Designing a minibinder against a WGR domain-containing protein

The target was a WGR domain-containing protein from Bacillota, and its sequence may represent just one domain: MRKTLIYKKRVQDETGREYILWYSLVIRVAEHGRIYGVEIEKTNEYGRQERALIAGISEEKKETQYFLERLWCGAAMPAELNALYDDYIGEKEWQDDRGIYAAC

The starting design was a helical minibinder of 69 residues: MTFDELLELQEEADDRLSPEQLAEFEALNQRYNAAFREAPGPPGTGDPEAQELVRRFADDLRDMLRAAA

Structure prediction before any mutation:
């Protein structure tokens, strides 16, 4: 499984301490090709790290890159990744069920 | 060279490199990720220093693919 760093965001917490968020595309060879995932890495000023990974989101690179870009734009934290992914999947199913696609 | 072009080249490497070369690719990937962390901006947003690293990574992968021929 390979990780490619794509986006970075420098943020401050409630106490004014800085940390860096990295948003990475994760690539795994699956049975029928590649499957793509995302990783969020949070590093504080002392080097302590927190990570969250979803290894298999889609076989479509563009869909996974789109989700990763949304995480980056929203400054998503590692602890929020699973909930944000659940929201994303629910949003997709809602669009599919209606038979009408909203512009994103 | 664009970042999207690097990603496509990495996928070609996944398909064509031997197991031994794939281990070299992983080491190369980790080295360039470390360099991306130190660059002023990230590779996905077109930072000039990151783009030079993207170009170098692509050149290294092309060299590996030529050796695989």

The site centred on the target's first strand, R2 to K8, with neighbouring strands supplying W22, R34, Y36 and E41 and helices supplying K61, Q65 and W72. Acidic residues on the binder's first helix faced target R2, R34 and K61, while its second helix and the following loop lay along the first strand.

All structures and outcomes came from computation, and none was confirmed by experiment. Each variant was made from the best design so far, called the baseline, and its substitutions were kept only if it improved on that design.

When E11D in the first helix was introduced with E26Y and R37Y in the second, the prediction was impaired binding. Binder D11 added salt bridges to target R2 and R34, and Y26 settled against target R2. Binder Y37 still lay on target L5 and W22, but offered target E41 a hydrogen bond where arginine had formed a salt bridge. Losing that charge pair may have outweighed the gains, although no substitution was isolated.

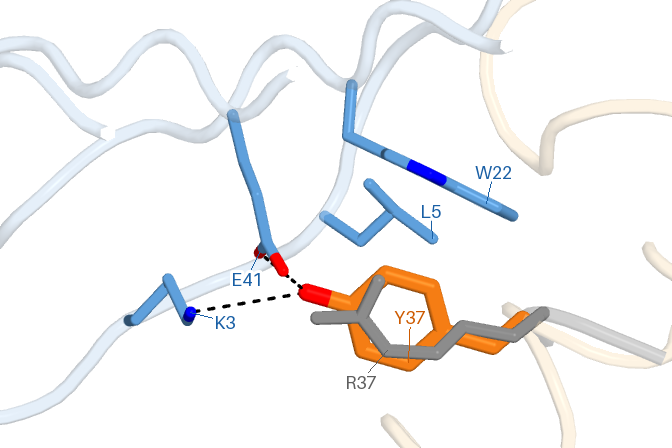
R37Y near target K3, L5, W22 and E41, with the old side chain gray, the new one orange and target residues blue. These views use one predicted model apiece and draw its polar contacts as dashes; the text follows the consensus of the predictions, so the two can differ.

N33F in the second helix and P42I in the loop left the binder weaker in the prediction. Binder N33 had hydrogen-bonded to the backbone of target K3 and L5, and P42 had rested on target Y7, K8 and W22. The variant could not be placed reliably, so its contacts were unknown, but a phenylalanine side chain cannot supply an amide's hydrogen bonds.

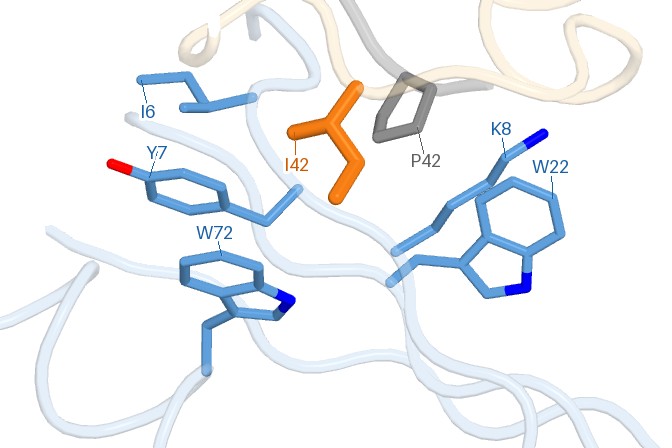
P42I beside target I6, Y7, K8, W22 and W72.

The predicted affinity conferred by Q10S in the first helix and N29D in the second trailed that of the baseline. Binder Q10 had only grazed the target, and serine made no lasting contact. Binder N29 had leaned on target R2 and hydrogen-bonded to the K3 backbone, and aspartate kept neither interaction. A negative charge near basic residues thus did not guarantee a salt bridge.

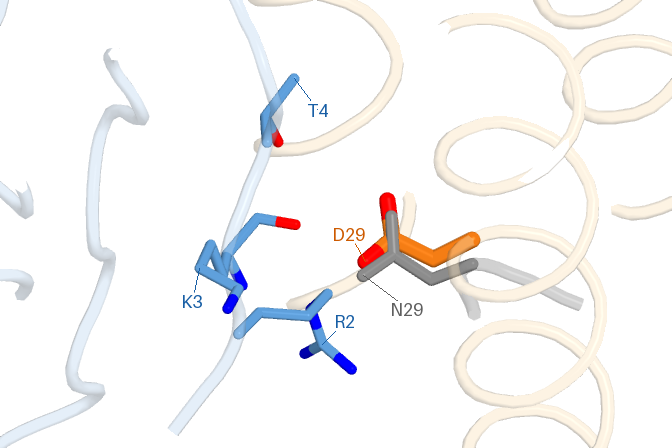
N29D beside target R2, K3 and T4.

Computed binding strength for the F3N, E11D and N33R variant was far lower than for the baseline. No dependable arrangement of the complex emerged. The substitutions removed both the binder's first-helix ring that had covered target T4 and I6 and the amide that had bonded to the target backbone, so there was more than one plausible cause.

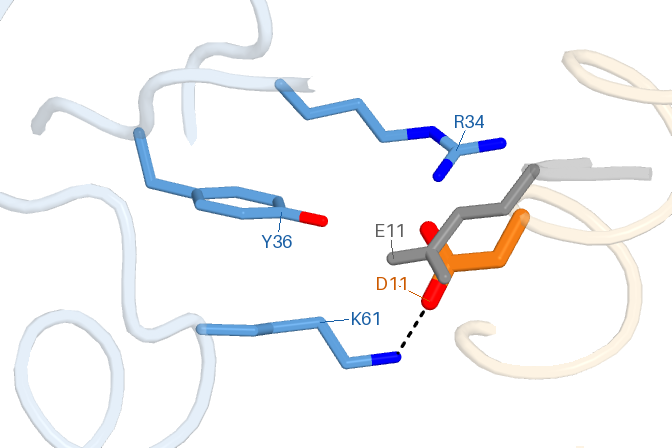
E11D beside target R34, Y36 and K61.

After P43W in the loop, the binder was predicted to hold the target more tightly than the baseline did. Proline had touched target I6, whereas tryptophan lay against target K8, with backbone hydrogen bonds to K8 and W72. Binder L7 also reached target L25, and binder N29 and Y32 engaged target T4, although P42 lost its packing. The benefit may therefore have come from a broader resettling of the interface. P43W was carried forward.

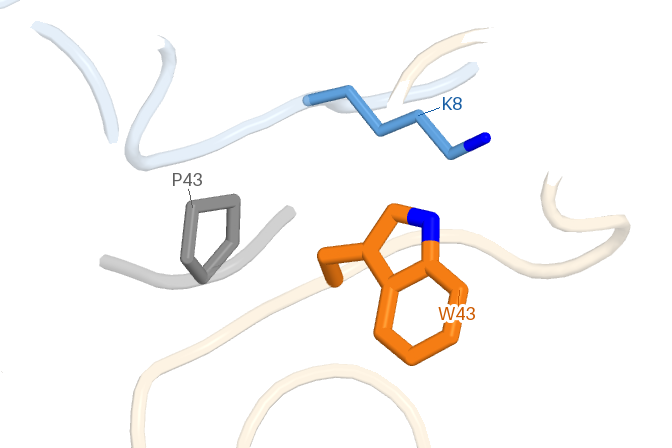
P43W beside target K8, with the old binder laid onto the new pose.

With F3L, Q10E and R37K introduced, the computed verdict was impairment. Locally the changes looked reasonable: binder L3 retained target I6, E10 paired with target R2, and K37 preserved the salt bridge to target E41. Elsewhere, however, binder Y32 lost its hold on target T4 and L5, and F36 left target K8, which may have cost more than the new pairing returned.

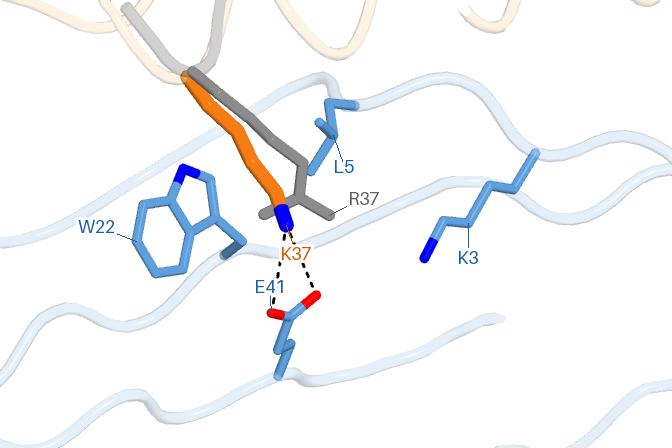
R37K beside target K3, L5, W22 and E41.

F3I, E8D and N29T made the design a stronger predicted binder. Binder I3 maintained the hydrophobic contact with target I6. On the same helix, D8 formed a salt bridge with target K61, which glutamate had scarcely touched, while binder E11 gave up its own bridge to that lysine. Binder T29 stayed against target R2 without asparagine's hydrogen bonds, suggesting that these were dispensable here. Credit could not be divided, and all three substitutions entered the baseline.

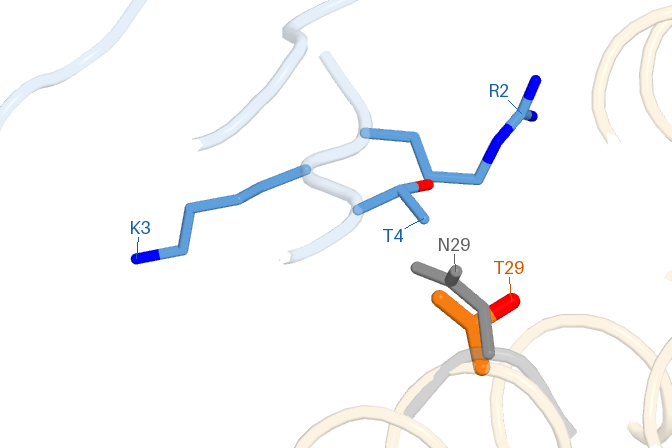
N29T beside target R2, K3 and T4.

The modelled affinity conferred by T29N, R37K and W43P fell short of the baseline's. Binder N29 recovered its hydrogen bond to the target K3 backbone, and K37 still paired with target E41. Binder P43 exchanged tryptophan's contacts with target K8 and W72 for packing on L5 and I6, and binder Y32 again disengaged. These mixed changes pointed to no single cause.

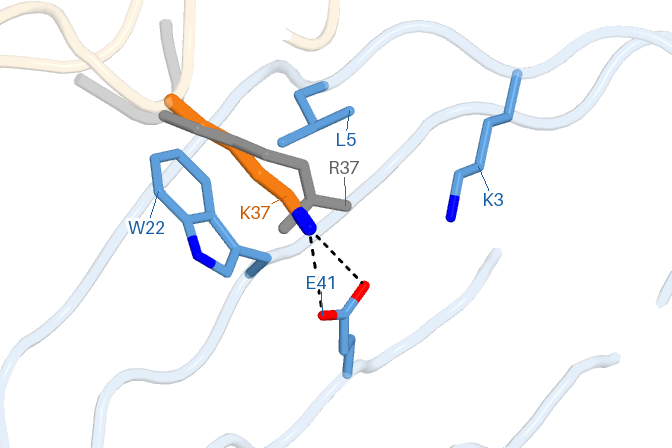
R37K with target K3, L5, W22 and E41.

Predicted binding strength for the D14E variant was lower than for the baseline. This first-helix aspartate had formed a salt bridge with target R2, and the longer glutamate reached both R2 and R34. The contacts did not readily explain the loss, though ordering a more flexible side chain may have carried a cost.

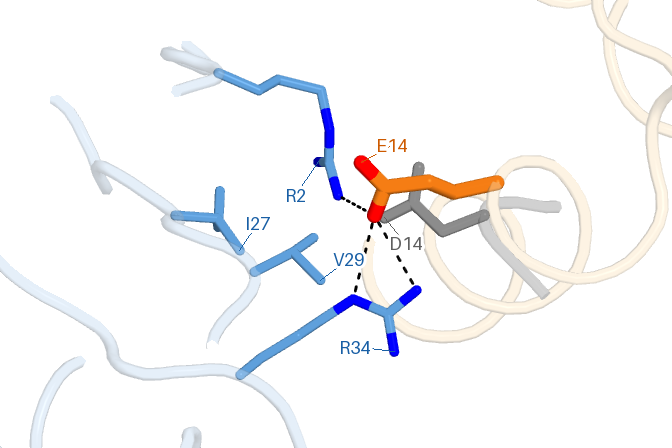
D14E beside target R2, I27, V29 and R34.

After F36Q in the second helix, the binder was expected to hold on about as tightly as the baseline. Phenylalanine had spread across target L5 through K8 and W22, whereas glutamine only brushed that surface. The ring's extensive contact apparently contributed little net benefit. The baseline retained F36.

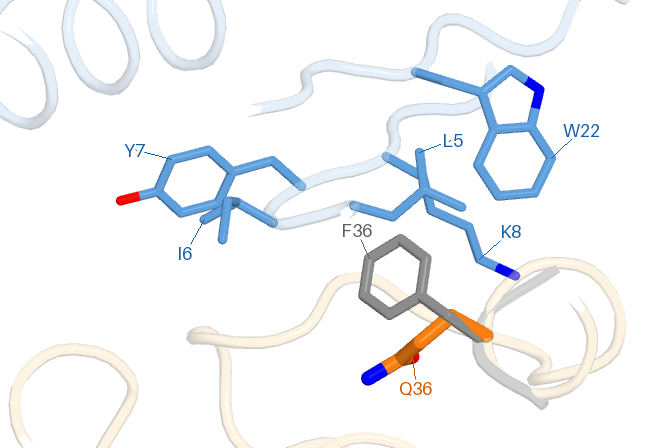
F36Q beside target L5, I6, Y7, K8 and W22.

When D14Y, F36I and R37W were introduced, the prediction was severe impairment, with no trustworthy placement of the binder. Bulky aromatic groups replaced the charges that had paired with target R2 and E41. Lost salt bridges and crowding were both plausible explanations, but neither could be checked against new contacts.

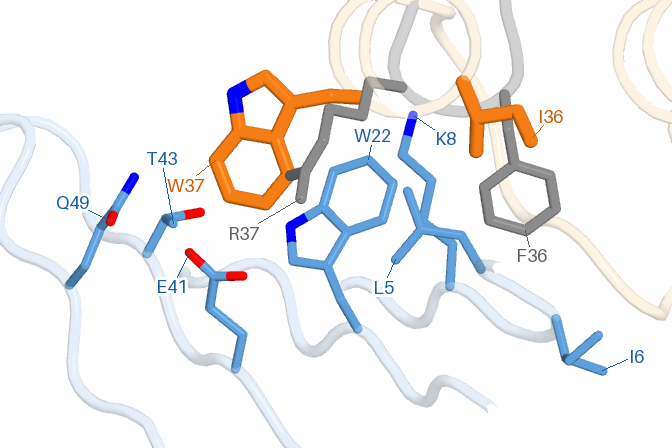
R37W and F36I among target L5, I6, K8, W22 and E41.

N33R alone left the binder far weaker in the prediction, and the complex could not be modelled with confidence. Asparagine had fitted against target L5 while hydrogen-bonding to the backbone of K3 and L5. Arginine can donate hydrogen bonds, but it is much longer and cannot accept them as an amide does. Together with the earlier variants carrying phenylalanine or arginine here, this suggested a need for a compact polar group matched to the target backbone.

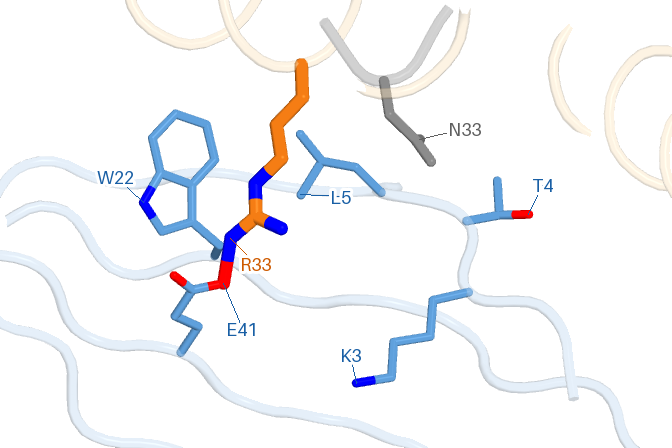
N33R beside target K3, T4, L5, W22 and E41.

The computed affinity conferred by D15I trailed that of the baseline. This first-helix aspartate had formed a salt bridge with target R34, which isoleucine hardly reached, and binder E11 also lost its packing against that arginine. A hydrophobic side chain seemed a poor partner for this charged part of the site.

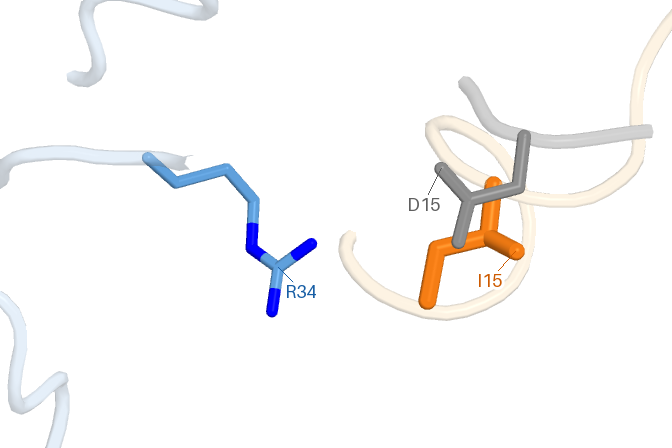
D15I beside target R34.

Modelled binding strength for the D14Q variant was below the baseline's. Glutamine touched target V29 but reduced the salt bridge with target R2 to a hydrogen bond. Since glutamate had also lost ground while keeping the charge, the position probably favored aspartate's short reach, and charge alone was not enough.

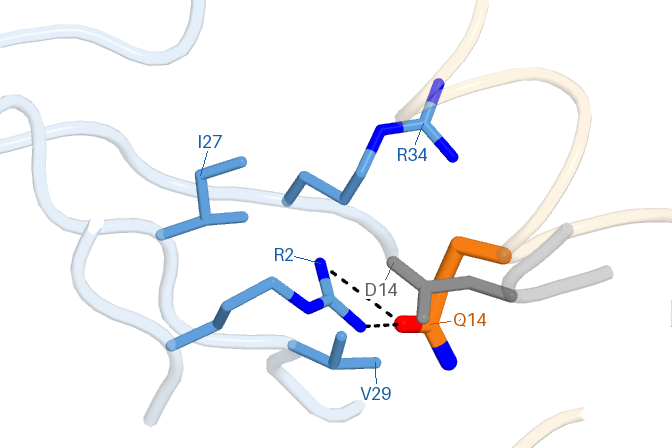
D14Q beside target R2, I27, V29 and R34.

After A39V in the loop and D63R and R66E in the third helix, the binder was predicted to grip more tightly than the baseline. Binder V39 kept alanine's backbone hydrogen bond to target K8, and neither third-helix position made lasting target contact before or after. Nearby, binder G41 and T45 gained backbone hydrogen bonds to target K8 and I6 respectively, and W43 settled against target W72. Better seating of the loop was a plausible explanation, though the responsible substitution was unknown. All three were carried forward.

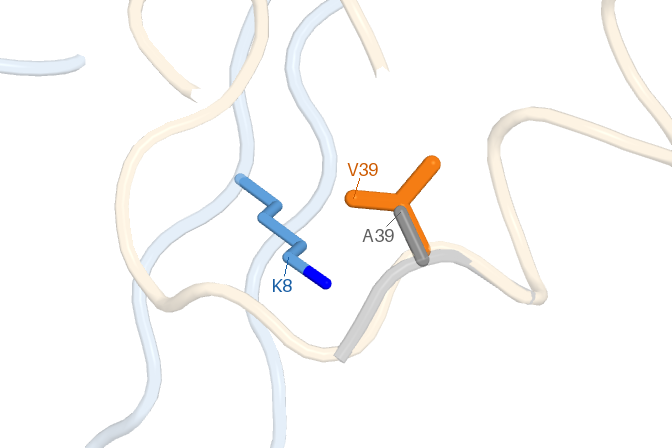
A39V beside target K8.

With R37I, V39M and T45L introduced, the computed verdict was a large loss of binding. Binder I37 still covered target L5 and W22 but could not pair with E41, while M39 preserved the backbone bond to target K8. In the loop, binder L45 lay on target Y7 and lost threonine's packing and backbone bond with target I6. Hydrophobic contact apparently could not replace these polar interactions.

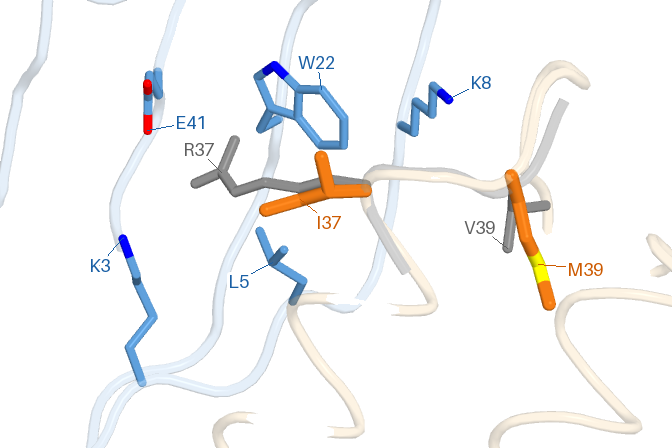
R37I and V39M among target K3, L5, K8, W22 and E41.

E11D and R37K left the design a weaker predicted binder. Binder D11 traded a backbone hydrogen bond to target R34 for salt bridges with R34 and K61, and K37 retained arginine's packing and its bridge to target E41. The loop, however, lost its packing on target W72 and the backbone bond from binder T45 to target I6. Even conservative substitutions seemed able to disturb contacts elsewhere.

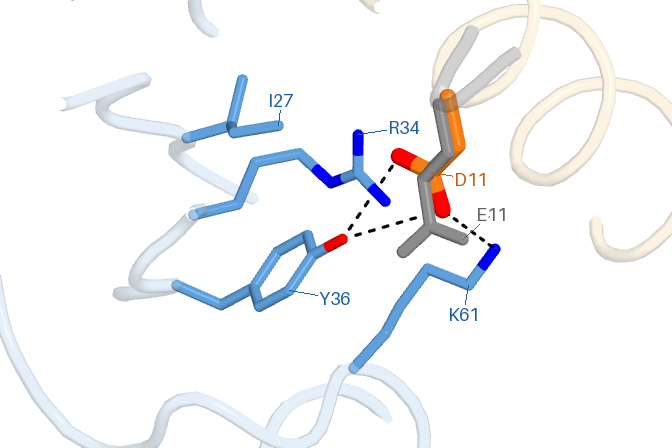
E11D beside target I27, R34, Y36 and K61.

The predicted affinity conferred by E11D and W43P exceeded that of the baseline, and both were kept. Binder D11 again bridged to target R34 and K61 while preserving the hydrogen bond to Y36. The restored proline lay on target I6 and W22 in place of tryptophan's contact with W72. Binder P40 gained a backbone bond to target K8, and L7 gained packing on target T4 and I6. Each substitution had previously appeared in a losing variant with R37K, which cast suspicion on that lysine, although the accompanying residues differed too.

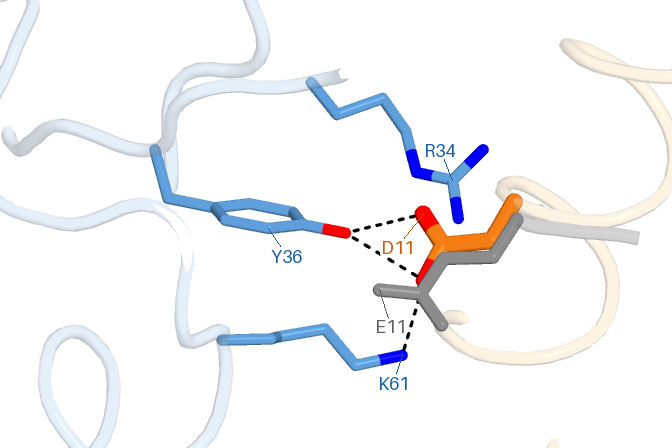
E11D with target R34, Y36 and K61.

This variant was the best overall, with a confidently modelled interface and predicted binding far better than at the start. It carried F3I, E8D, E11D, N29T, A39V, D63R and R66E: MTIDELLDLQDEADDRLSPEQLAEFEALTQRYNAAFREVPGPPGTGDPEAQELVRRFADDLRRMLEAAA

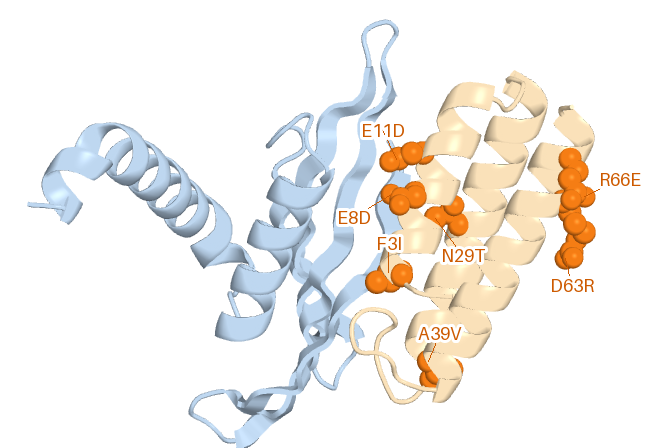
The final complex, with the target pale blue, the binder pale orange and side chains that differ from the start as orange spheres.

Taken together, the predictions favored an acidic first helix, with binder aspartates at 8, 11, 14 and 15 facing target R2, R34 and K61. The evidence was cleanest at 14, where longer side chains lost ground, and at 15, where a hydrophobic one did. Hydrophobic residues at binder positions 3 and 7 covered the area around target I6. On the second helix, the predictions favored asparagine at 33 for bonding to the target backbone, and arginine at 37 for combining packing on target L5 and W22 with a salt bridge to E41. Every variant replacing that arginine fared worse, although none changed it alone.

The favored loop made backbone hydrogen bonds to target I6 and K8 and retained binder P42 and T45, with either proline or tryptophan at 43 depending on context. Binder position 29 accommodated threonine, and 36 tolerated glutamine. The predictions argued against bulky residues at 33, against trading the interface's charge pairs for hydrophobic bulk, and against assuming that an added salt bridge meant a better design.